# Shaping a minibinder's interface with YcnE

The starting design is a helical minibinder of 92 residues that rests its second and third helices against YcnE, a putative monooxygenase from Bacillales.

Target sequence: MIAIEAKLEVQPAKRTEFLEATKALVDGSRLEAGNVSYDLFQSTEDENVFMMIEKWEDQAAVETHNTSAHFGQFVAFAQTALAKPLDVQTFTV

Starting design: SVRLTPEERRERDRLARELRRALRRYREDGSGAEEIKDAIWAFQALLRRVVEDQPEATSLADEAEIYFQLAPMGQGLRETSERILEIMERLQ

The predicted pose of the binder on its target:
């Protein structure tokens, strides 16, 4: 099983748009056959800092997700909305 | 054809040097992955600005899209770096 932690630091002016964009991302990702879980969390200390926590059955499932249209659309949006580059860590569990 | 301003050309050239250096380390021992990701993220931002001013650059941006999508995830960094360097050189 593969676990992914993606930290997202969002520009304050873009937070509402970001939360709306993540709905499509989350919904699409949860429909993927190899998805175990896909959840967005907000920091209690900074409303503009988020963590996406994901679990996938195997590396092939992760690679399918990384090439998906819903992920590609999100990455394109993230370029305009994040204050810093995506910070992604991947774990075999 | 797509033409860069002097400032955009300087930025593109700096990013290409950074990416080449990081790719060299990545090929040698796997180090430099974060520098690769940072350079590609910065180039995506540059190319977005170029497209805003020159819509004919959209085809280059479309060609680069998959690599911008894969780089943050650390997927295919060698190929991604090579393809992005080729795209950078096609900007004038």
């Amino acid at each position: 099983m593969i676990a992914i932690e993606a930290k997202l630091e969002v520009q304050p002016a873009k937070r509402t748009e970001f939360l709306e964009a993540t709905k499509a991302l989350v919904d699409g990702s949860r429909l993927e056959a190899g998805n175990v879980s896909y959840d967005l969390f907000q920091s209690t200390e900074d409303e503009n800092v988020f963590m996406m926590i994901e679990k996938w059955e195997d590396q092939a499932a992760v690679e399918t997700h990384n090439t998906s249209a819903h992920f590609g659309q999100f990455v394109a949006f993230a370029q305009t909305a994040l204050a810093k580059p995506l910070d992604v860590q991947t774990f075999t569990v | 054809s797509v033409r860069l301003t002097p400032e955009e050309r300087r930025e593109r050239d700096r990013l290409a040097r950074e990416l080449r250096r990081a790719l060299r380390r990545y090929r040698e021992d796997g180090s430099g992955a974060e520098e690769i990701k940072d350079a590609i993220w910065a180039f995506q931002a540059l190319l977005r600005r170029v497209v805003e001013d020159q819509p004919e650059a959209t085809s280059l941006a479309d060609e680069a899209e998959i690599y911008f999508q894969l780089a943050p995830m650390g997927q295919g960094l060698r190929e991604t770096s090579e393809r992005i360097l080729e795209i950078m050189e096609r900007l004038q």

On binder helix 2, Trp41 lies against target Ala78, Gln79 and Pro85, while binder Gln44 and Arg48 also gather around that glutamine. On helix 3, Gln69 and Leu70 meet the target near Asn66, Pro72 touches target Leu86, and Met73 settles among target Ile4, Asn66, Phe71 and Val88. In the binder's next loop, Gln75 reaches target Glu63 and Asn66.

All structures and binding outcomes here are computed, and none has been measured. Each candidate is made from the best design so far, called the parent, and compared with it.

## Helix 3 and the edge of the site

Problem: Judge the Gln69Met candidate: does predicted binding to the target drop?

Solution: Yes, it drops sharply. Binder Gln69 hydrogen bonds to the backbone of target Asn66 and Ser68, and touches target Thr67, Phe71 and Gly72. With methionine, the binder has no reliable placement. The change may give up polar bonds without gaining a fit that makes up for them. The parent stays.

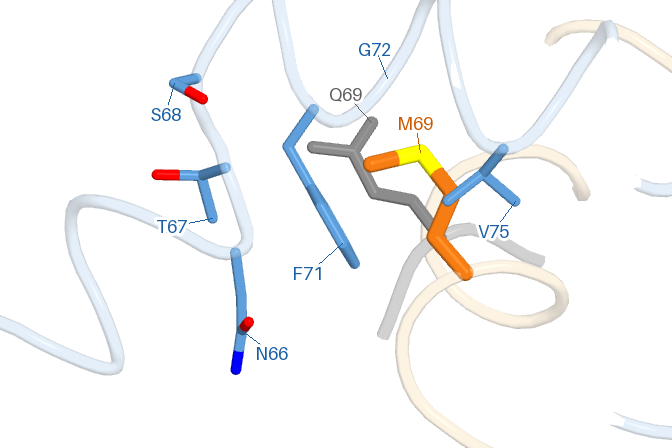
Gln69Met, with the old side chain in gray, the new one in orange, and target residues including Asn66, Ser68 and Phe71 in blue. Dashes in these pictures mark polar contacts in a single prediction; some don't hold up in repeat predictions, and the text doesn't count them.

Problem: Does Glu34Arg make this design a weaker predicted binder?

Solution: No, it is predicted to be a far stronger one. Glu34, on binder helix 2, has no lasting contact with the target, whereas arginine forms a salt bridge with target Asp87. Binder Trp41 also gains contact with target Leu86. Replacing a negative charge with a positive one near an aspartate plausibly explains the gain. Arg34 is carried forward.

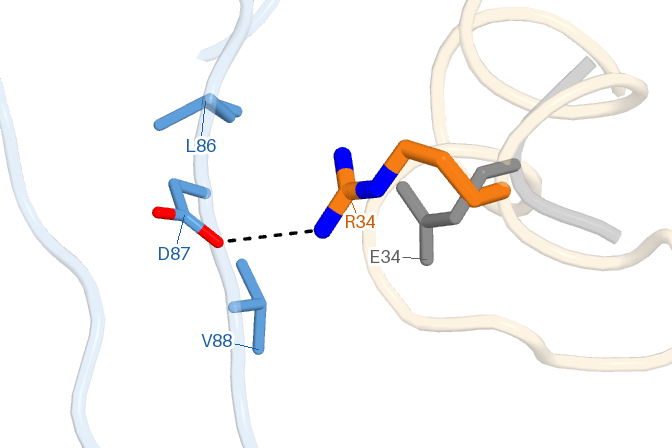
Glu34Arg beside target Leu86, Asp87 and Val88.

Problem: True or false: the Gln69Pro candidate is predicted to bind less tightly than the parent.

Solution: True, and by a wide margin. Binder Gln69 again gives up its bonds to the backbone of target Asn66 and Ser68, and no dependable arrangement of the complex emerges. Proline cannot donate hydrogen bonds, and in this parent nothing seems to compensate. The change is set aside.

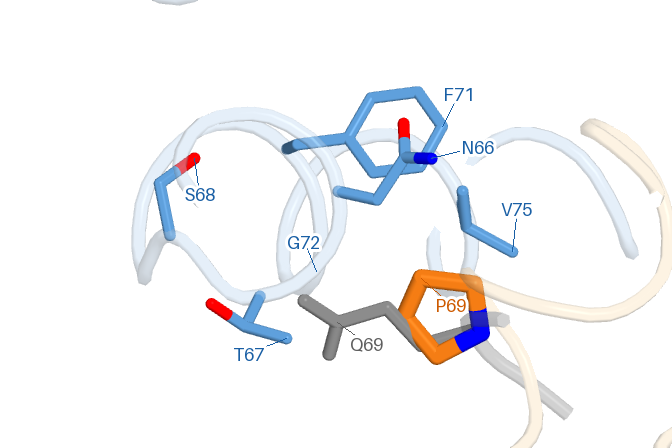
Gln69Pro beside target Asn66, Ser68, Phe71 and Gly72.

Problem: Could you say whether Pro72Ile is likely to hurt the interaction?

Solution: Yes, it is predicted to hurt. Binder Pro72 touches target Leu86, and isoleucine keeps that contact while adding target Val75. Binder Gln69 also reaches that valine, but binder Leu70 loses target Asn66. The bulkier residue may shift helix 3 in a way that suits its current neighbors poorly. The parent is unchanged.

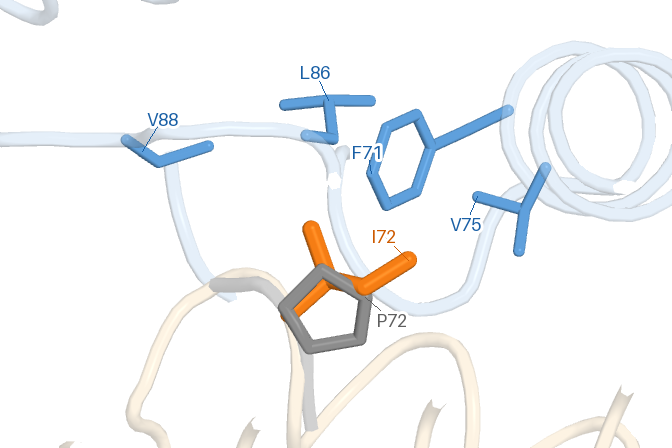
Pro72Ile among target Phe71, Val75, Leu86 and Val88.

## The middle of helix 2

Problem: Judge the Trp41Ser candidate: does computed binding fall?

Solution: Yes, it falls steeply. In the parent, Trp41 spreads across target Ala78, Gln79, Leu82, Pro85 and Leu86, and makes a backbone hydrogen bond with that Gln79. The serine version cannot be placed with confidence, probably because so small a side chain leaves this largely nonpolar patch uncovered. Tryptophan stays.

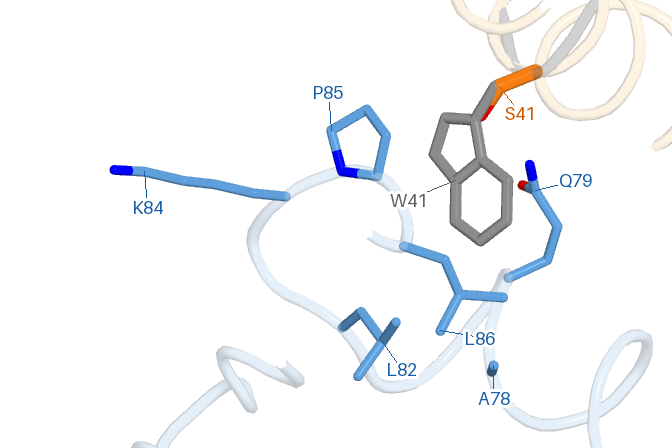
Trp41Ser laid onto the parent's pose, near target Ala78, Gln79, Leu82 and Pro85.

Problem: Is Ala45Leu expected to make this a weaker binder?

Solution: Yes, the prediction is much weaker. Binder Ala45 only grazes target Gln79, and with leucine the complex has no convincing arrangement. Such a light contact explains little, although there may be too little room for a larger side chain one turn from binder Trp41. Alanine stays.

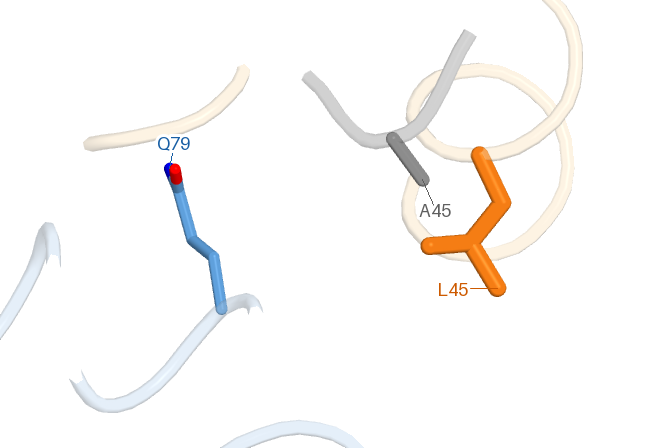
Ala45Leu beside target Gln79.

Problem: True or false: the Trp41Arg candidate has looser modelled binding than the parent.

Solution: True; it is modelled as far looser. The binder loses the ring that spans the target from Ala78 to Leu86, and its position becomes uncertain. Arginine is long, but also flexible and charged, so size alone apparently cannot replace a broad aromatic face. The change is dropped.

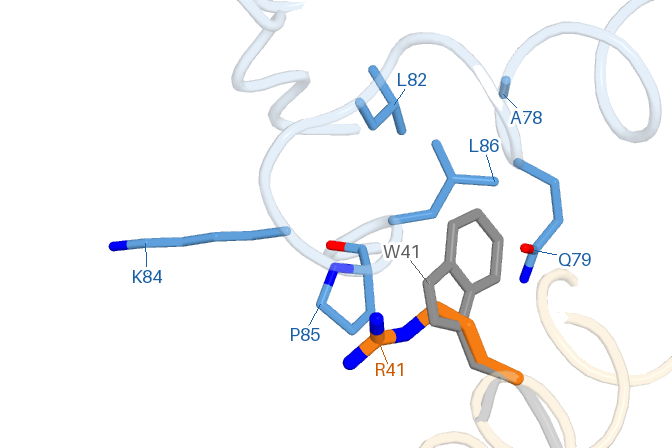
Trp41Arg laid onto the parent's pose, near target Gln79, Leu82, Pro85 and Leu86.

## Helix 3 opposite target Phe71 and Val75

Problem: Would you expect Gln69Pro + Pro72Ile to hurt the interaction?

Solution: No, the pair is predicted to help. Binder Pro69 gives up the glutamine's hydrogen bonds and lies against target Phe71 and Val75, while binder Ile72 touches target Val75 as well as Leu86. Target Gln79 gains a hydrogen bond with binder Trp41 and loses one with binder Gln44.

Each change alone sets this same parent back, so the benefit belongs to the combination. Together they may let helix 3 settle into a nonpolar fit that neither supports separately. Both are carried forward.

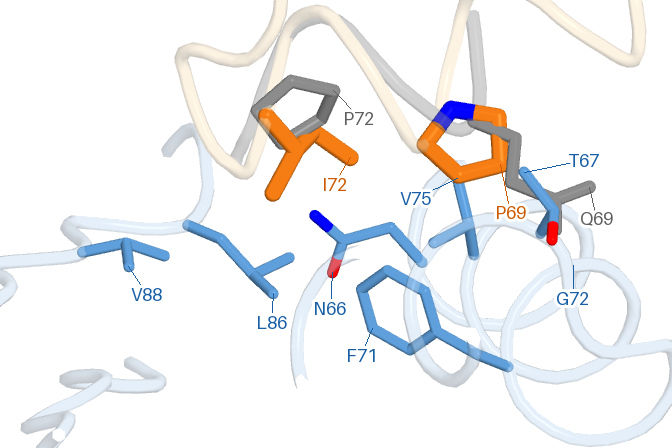
Gln69Pro + Pro72Ile near target Asn66, Phe71, Val75 and Leu86.

## Helix 2 around target Gln79

Problem: Judge the Lys37Ile + Trp41Thr candidate: does predicted binding decline?

Solution: Yes, it declines greatly. Binder Lys37 only brushes target Val88, while binder Trp41 covers its broad patch and hydrogen bonds with target Gln79. The candidate has no trustworthy placement. Losing the ring is the likelier cause, given the serine and arginine results, but these two changes are not tested separately. Neither is kept.

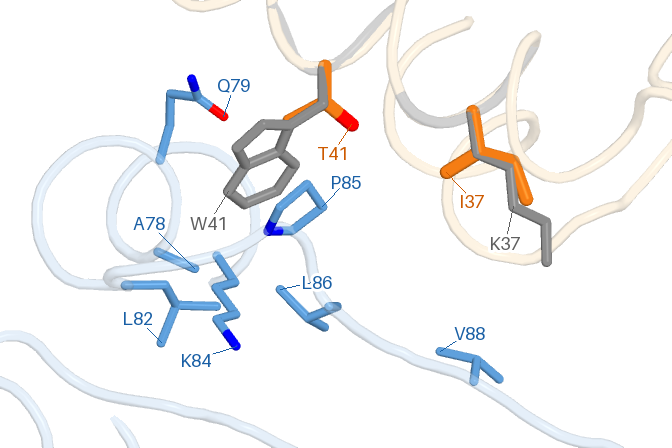
Lys37Ile + Trp41Thr laid onto the parent's pose, near target Gln79, Pro85, Leu86 and Val88.

Problem: Does Arg48Tyr weaken the computed binding?

Solution: No, computed binding strengthens. In this parent, Arg48 touches only target Thr80, whereas tyrosine rests against target Ala76 and Gln79. Binder Gln44 regains its hydrogen bond to that glutamine as binder Trp41 loses its extra one. A flat ring may cover this stretch of target helix better than a flexible, charged chain. Tyr48 joins the parent.

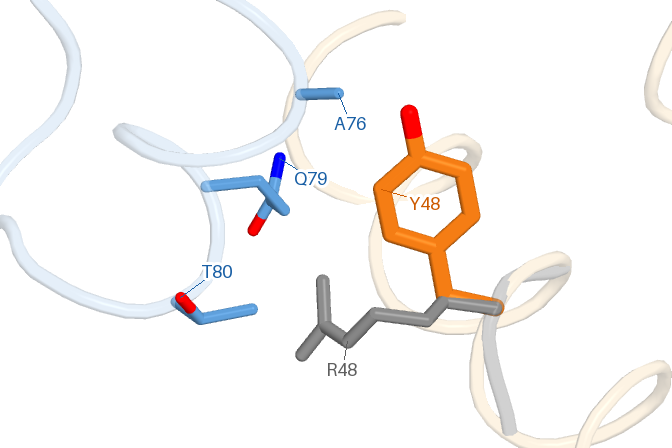
Arg48Tyr beside target Ala76, Gln79 and Thr80.

Problem: True or false: the Gln44Tyr candidate is expected to hold the target less tightly than the parent does.

Solution: True, and the expected loss is large. Binder Gln44 hydrogen bonds to target Gln79; tyrosine touches target Val75, Ala76 and Gln79 but lacks that bond. Binder Tyr48 meanwhile leaves target Ala76 and Gln79 for Thr80, which suggests that the two rings compete for one surface. Glutamine stays.

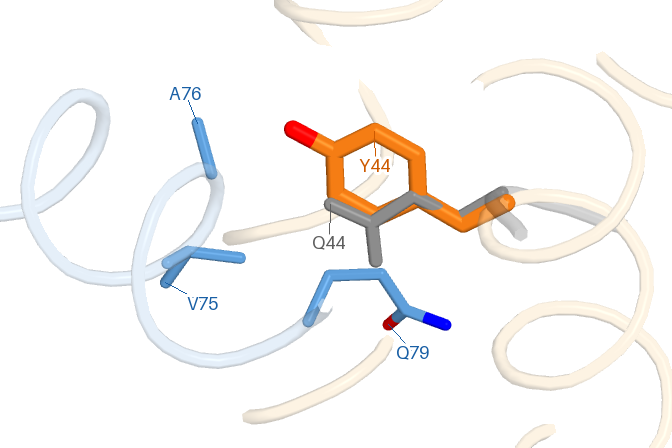
Gln44Tyr beside target Val75, Ala76 and Gln79.

Problem: Can you tell whether Gln44Arg is likely to harm the interaction?

Solution: Yes, it is predicted to do serious harm. Where binder Gln44 has a hydrogen bond with target Gln79, arginine leaves the binder without a well-defined position. Like tyrosine it is larger than glutamine, so this spot seems to suit a modest, neutral polar group. The parent stands.

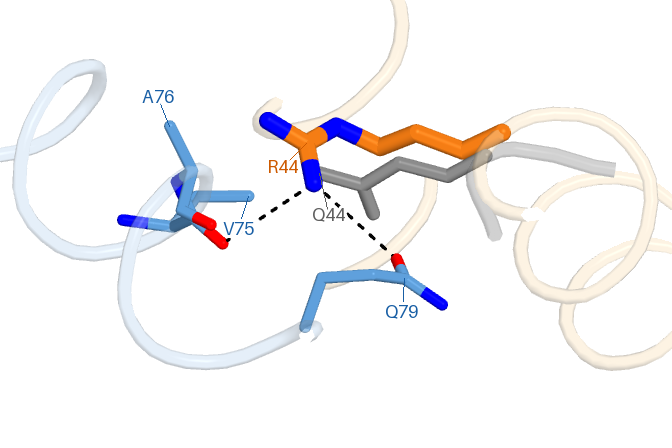
Gln44Arg beside target Val75, Ala76 and Gln79.

Problem: Judge the Ala45Asp candidate: does modelled binding drop?

Solution: Yes, it drops. Aspartate, like alanine, only skims target Gln79, but that glutamine loses both its backbone hydrogen bond with binder Trp41 and its hydrogen bond with binder Gln44. Taken with the leucine result, this suggests that extra bulk here, charged or not, disturbs the neighbors. Alanine is retained.

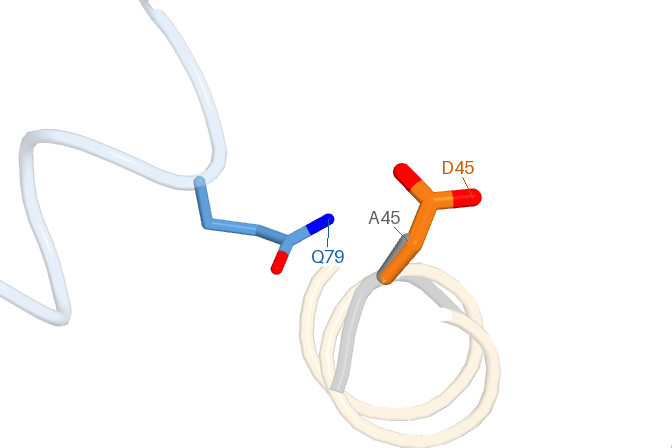
Ala45Asp beside target Gln79.

## Around target Asn66

Problem: Does Gln75Lys make this design a weaker binder in the prediction?

Solution: Yes, it is predicted to be far weaker. Gln75, in the binder's loop, leans on target Glu63 and hydrogen bonds to target Asn66. Lysine makes only glancing contact with target Gln59 and Asn66, and binder Leu70 loses its contact with that asparagine. No salt bridge to target Glu63 appears, so the amide's fit seems to matter more than an opposite charge. Glutamine stays.

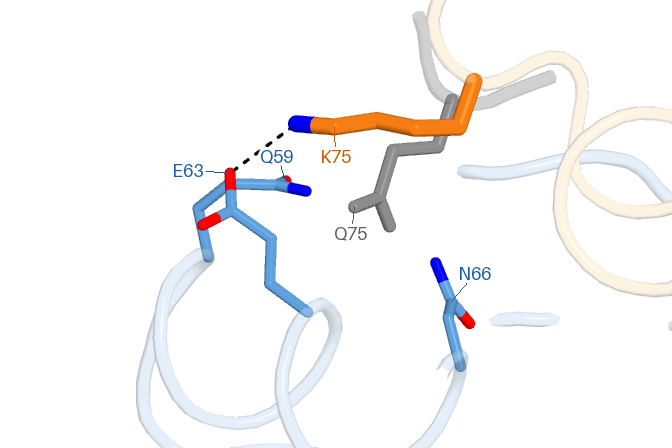
Gln75Lys near target Gln59, Glu63 and Asn66.

Problem: True or false: the Leu70Ala candidate has lower predicted affinity than the parent.

Solution: True; predicted affinity is much lower. Binder Leu70 rests against target Asn66, while alanine makes no consistent contact. The leucine's reach probably helps enclose the asparagine together with binder Met73 and Gln75, since even a polar residue offers surface for close packing. Leucine stays.

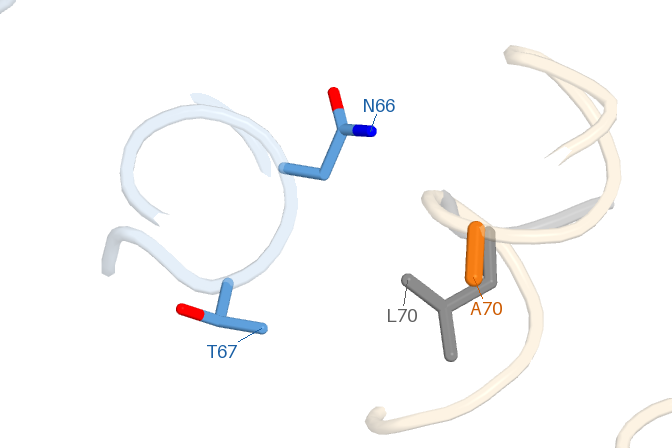
Leu70Ala beside target Asn66 and Thr67.

## Near target Leu86 and the flanks of the site

Problem: Could you say whether Ile72Val is likely to hurt the interaction?

Solution: No, it is expected to help. Binder Ile72 touches target Val75 and Leu86, and valine keeps only the leucine contact. The contacts alone do not explain the gain, though a branched side chain one carbon smaller may fit with less strain. Val72 is carried forward.

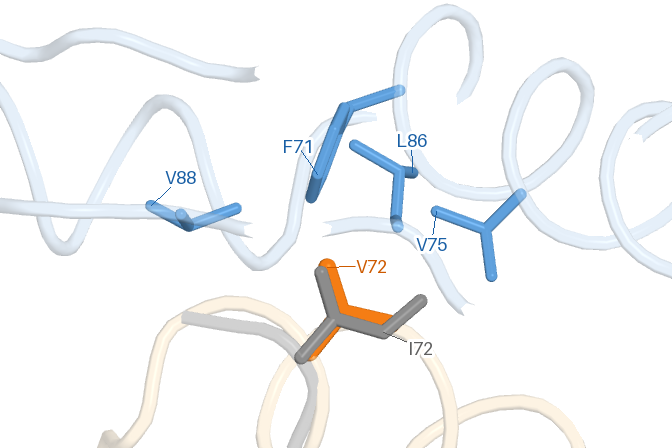
Ile72Val among target Phe71, Val75, Leu86 and Val88.

Problem: Judge the Lys37Tyr + Glu65Phe candidate: does computed binding fall?

Solution: Yes, it falls a long way. Lys37 on binder helix 2 just reaches target Val88, and Glu65 on binder helix 3 just reaches target Ala76. With both made aromatic, no credible bound arrangement is found. The rings may crowd the rim, or the lost charges may matter, and neither change can be blamed alone. The parent stands.

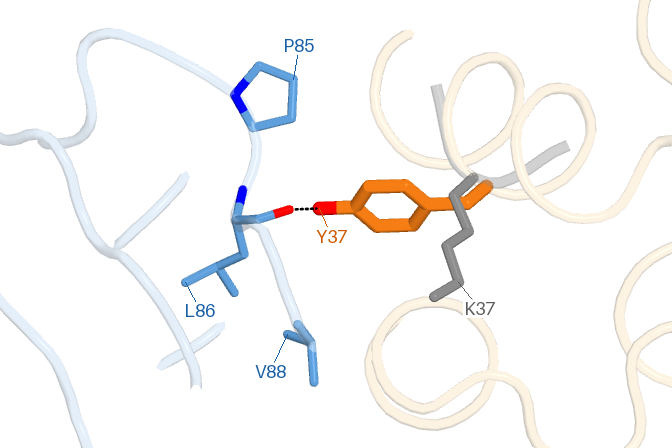
The Lys37Tyr change near target Pro85, Leu86 and Val88.

## The whole interface

The best design overall is the Ile72Val candidate. Relative to the start it carries Glu34Arg + Arg48Tyr + Gln69Pro + Pro72Val. Its predicted binding is far better, and its interface is modelled with confidence.

Final design: SVRLTPEERRERDRLARELRRALRRYREDGSGAREIKDAIWAFQALLYRVVEDQPEATSLADEAEIYFPLAVMGQGLRETSERILEIMERLQ

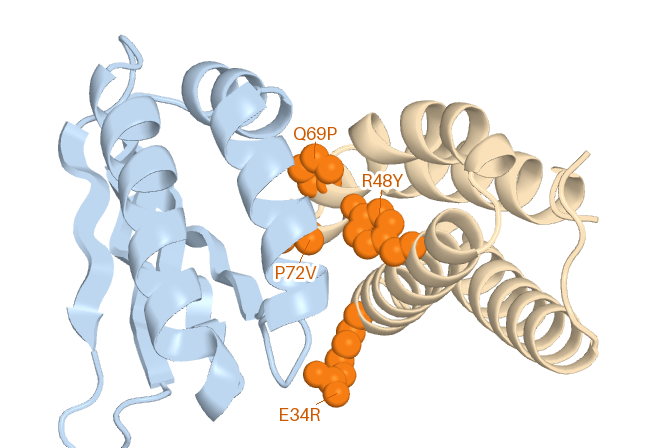
The final complex, with the target in pale blue, the binder in pale orange and the side chains that differ from the start as orange spheres.

On binder helix 2, the predictions favor tryptophan at 41 to cover the target patch from Ala78 to Leu86, with glutamine at binder position 44 and tyrosine at 48 meeting target Gln79. They also favor arginine over glutamate at binder position 34, although its salt bridge to target Asp87 is not among the final model's contacts.

On helix 3, they favor proline at 69 when it is paired with a branched nonpolar residue at 72, preferably valine. Binder Leu70 and the loop's Gln75 supply packing and a hydrogen bond to target Asn66. Binder Met73 keeps its place among target Ile4, Phe71 and Val88, but no candidate tests it.

The predictions argue against removing the binder's ring at 41, enlarging 44 or 45, trimming 70, putting lysine at 75, or making 37 and 65 aromatic together. They also favor judging neighboring changes in combination, since a side chain's value can depend on what sits one helical turn away.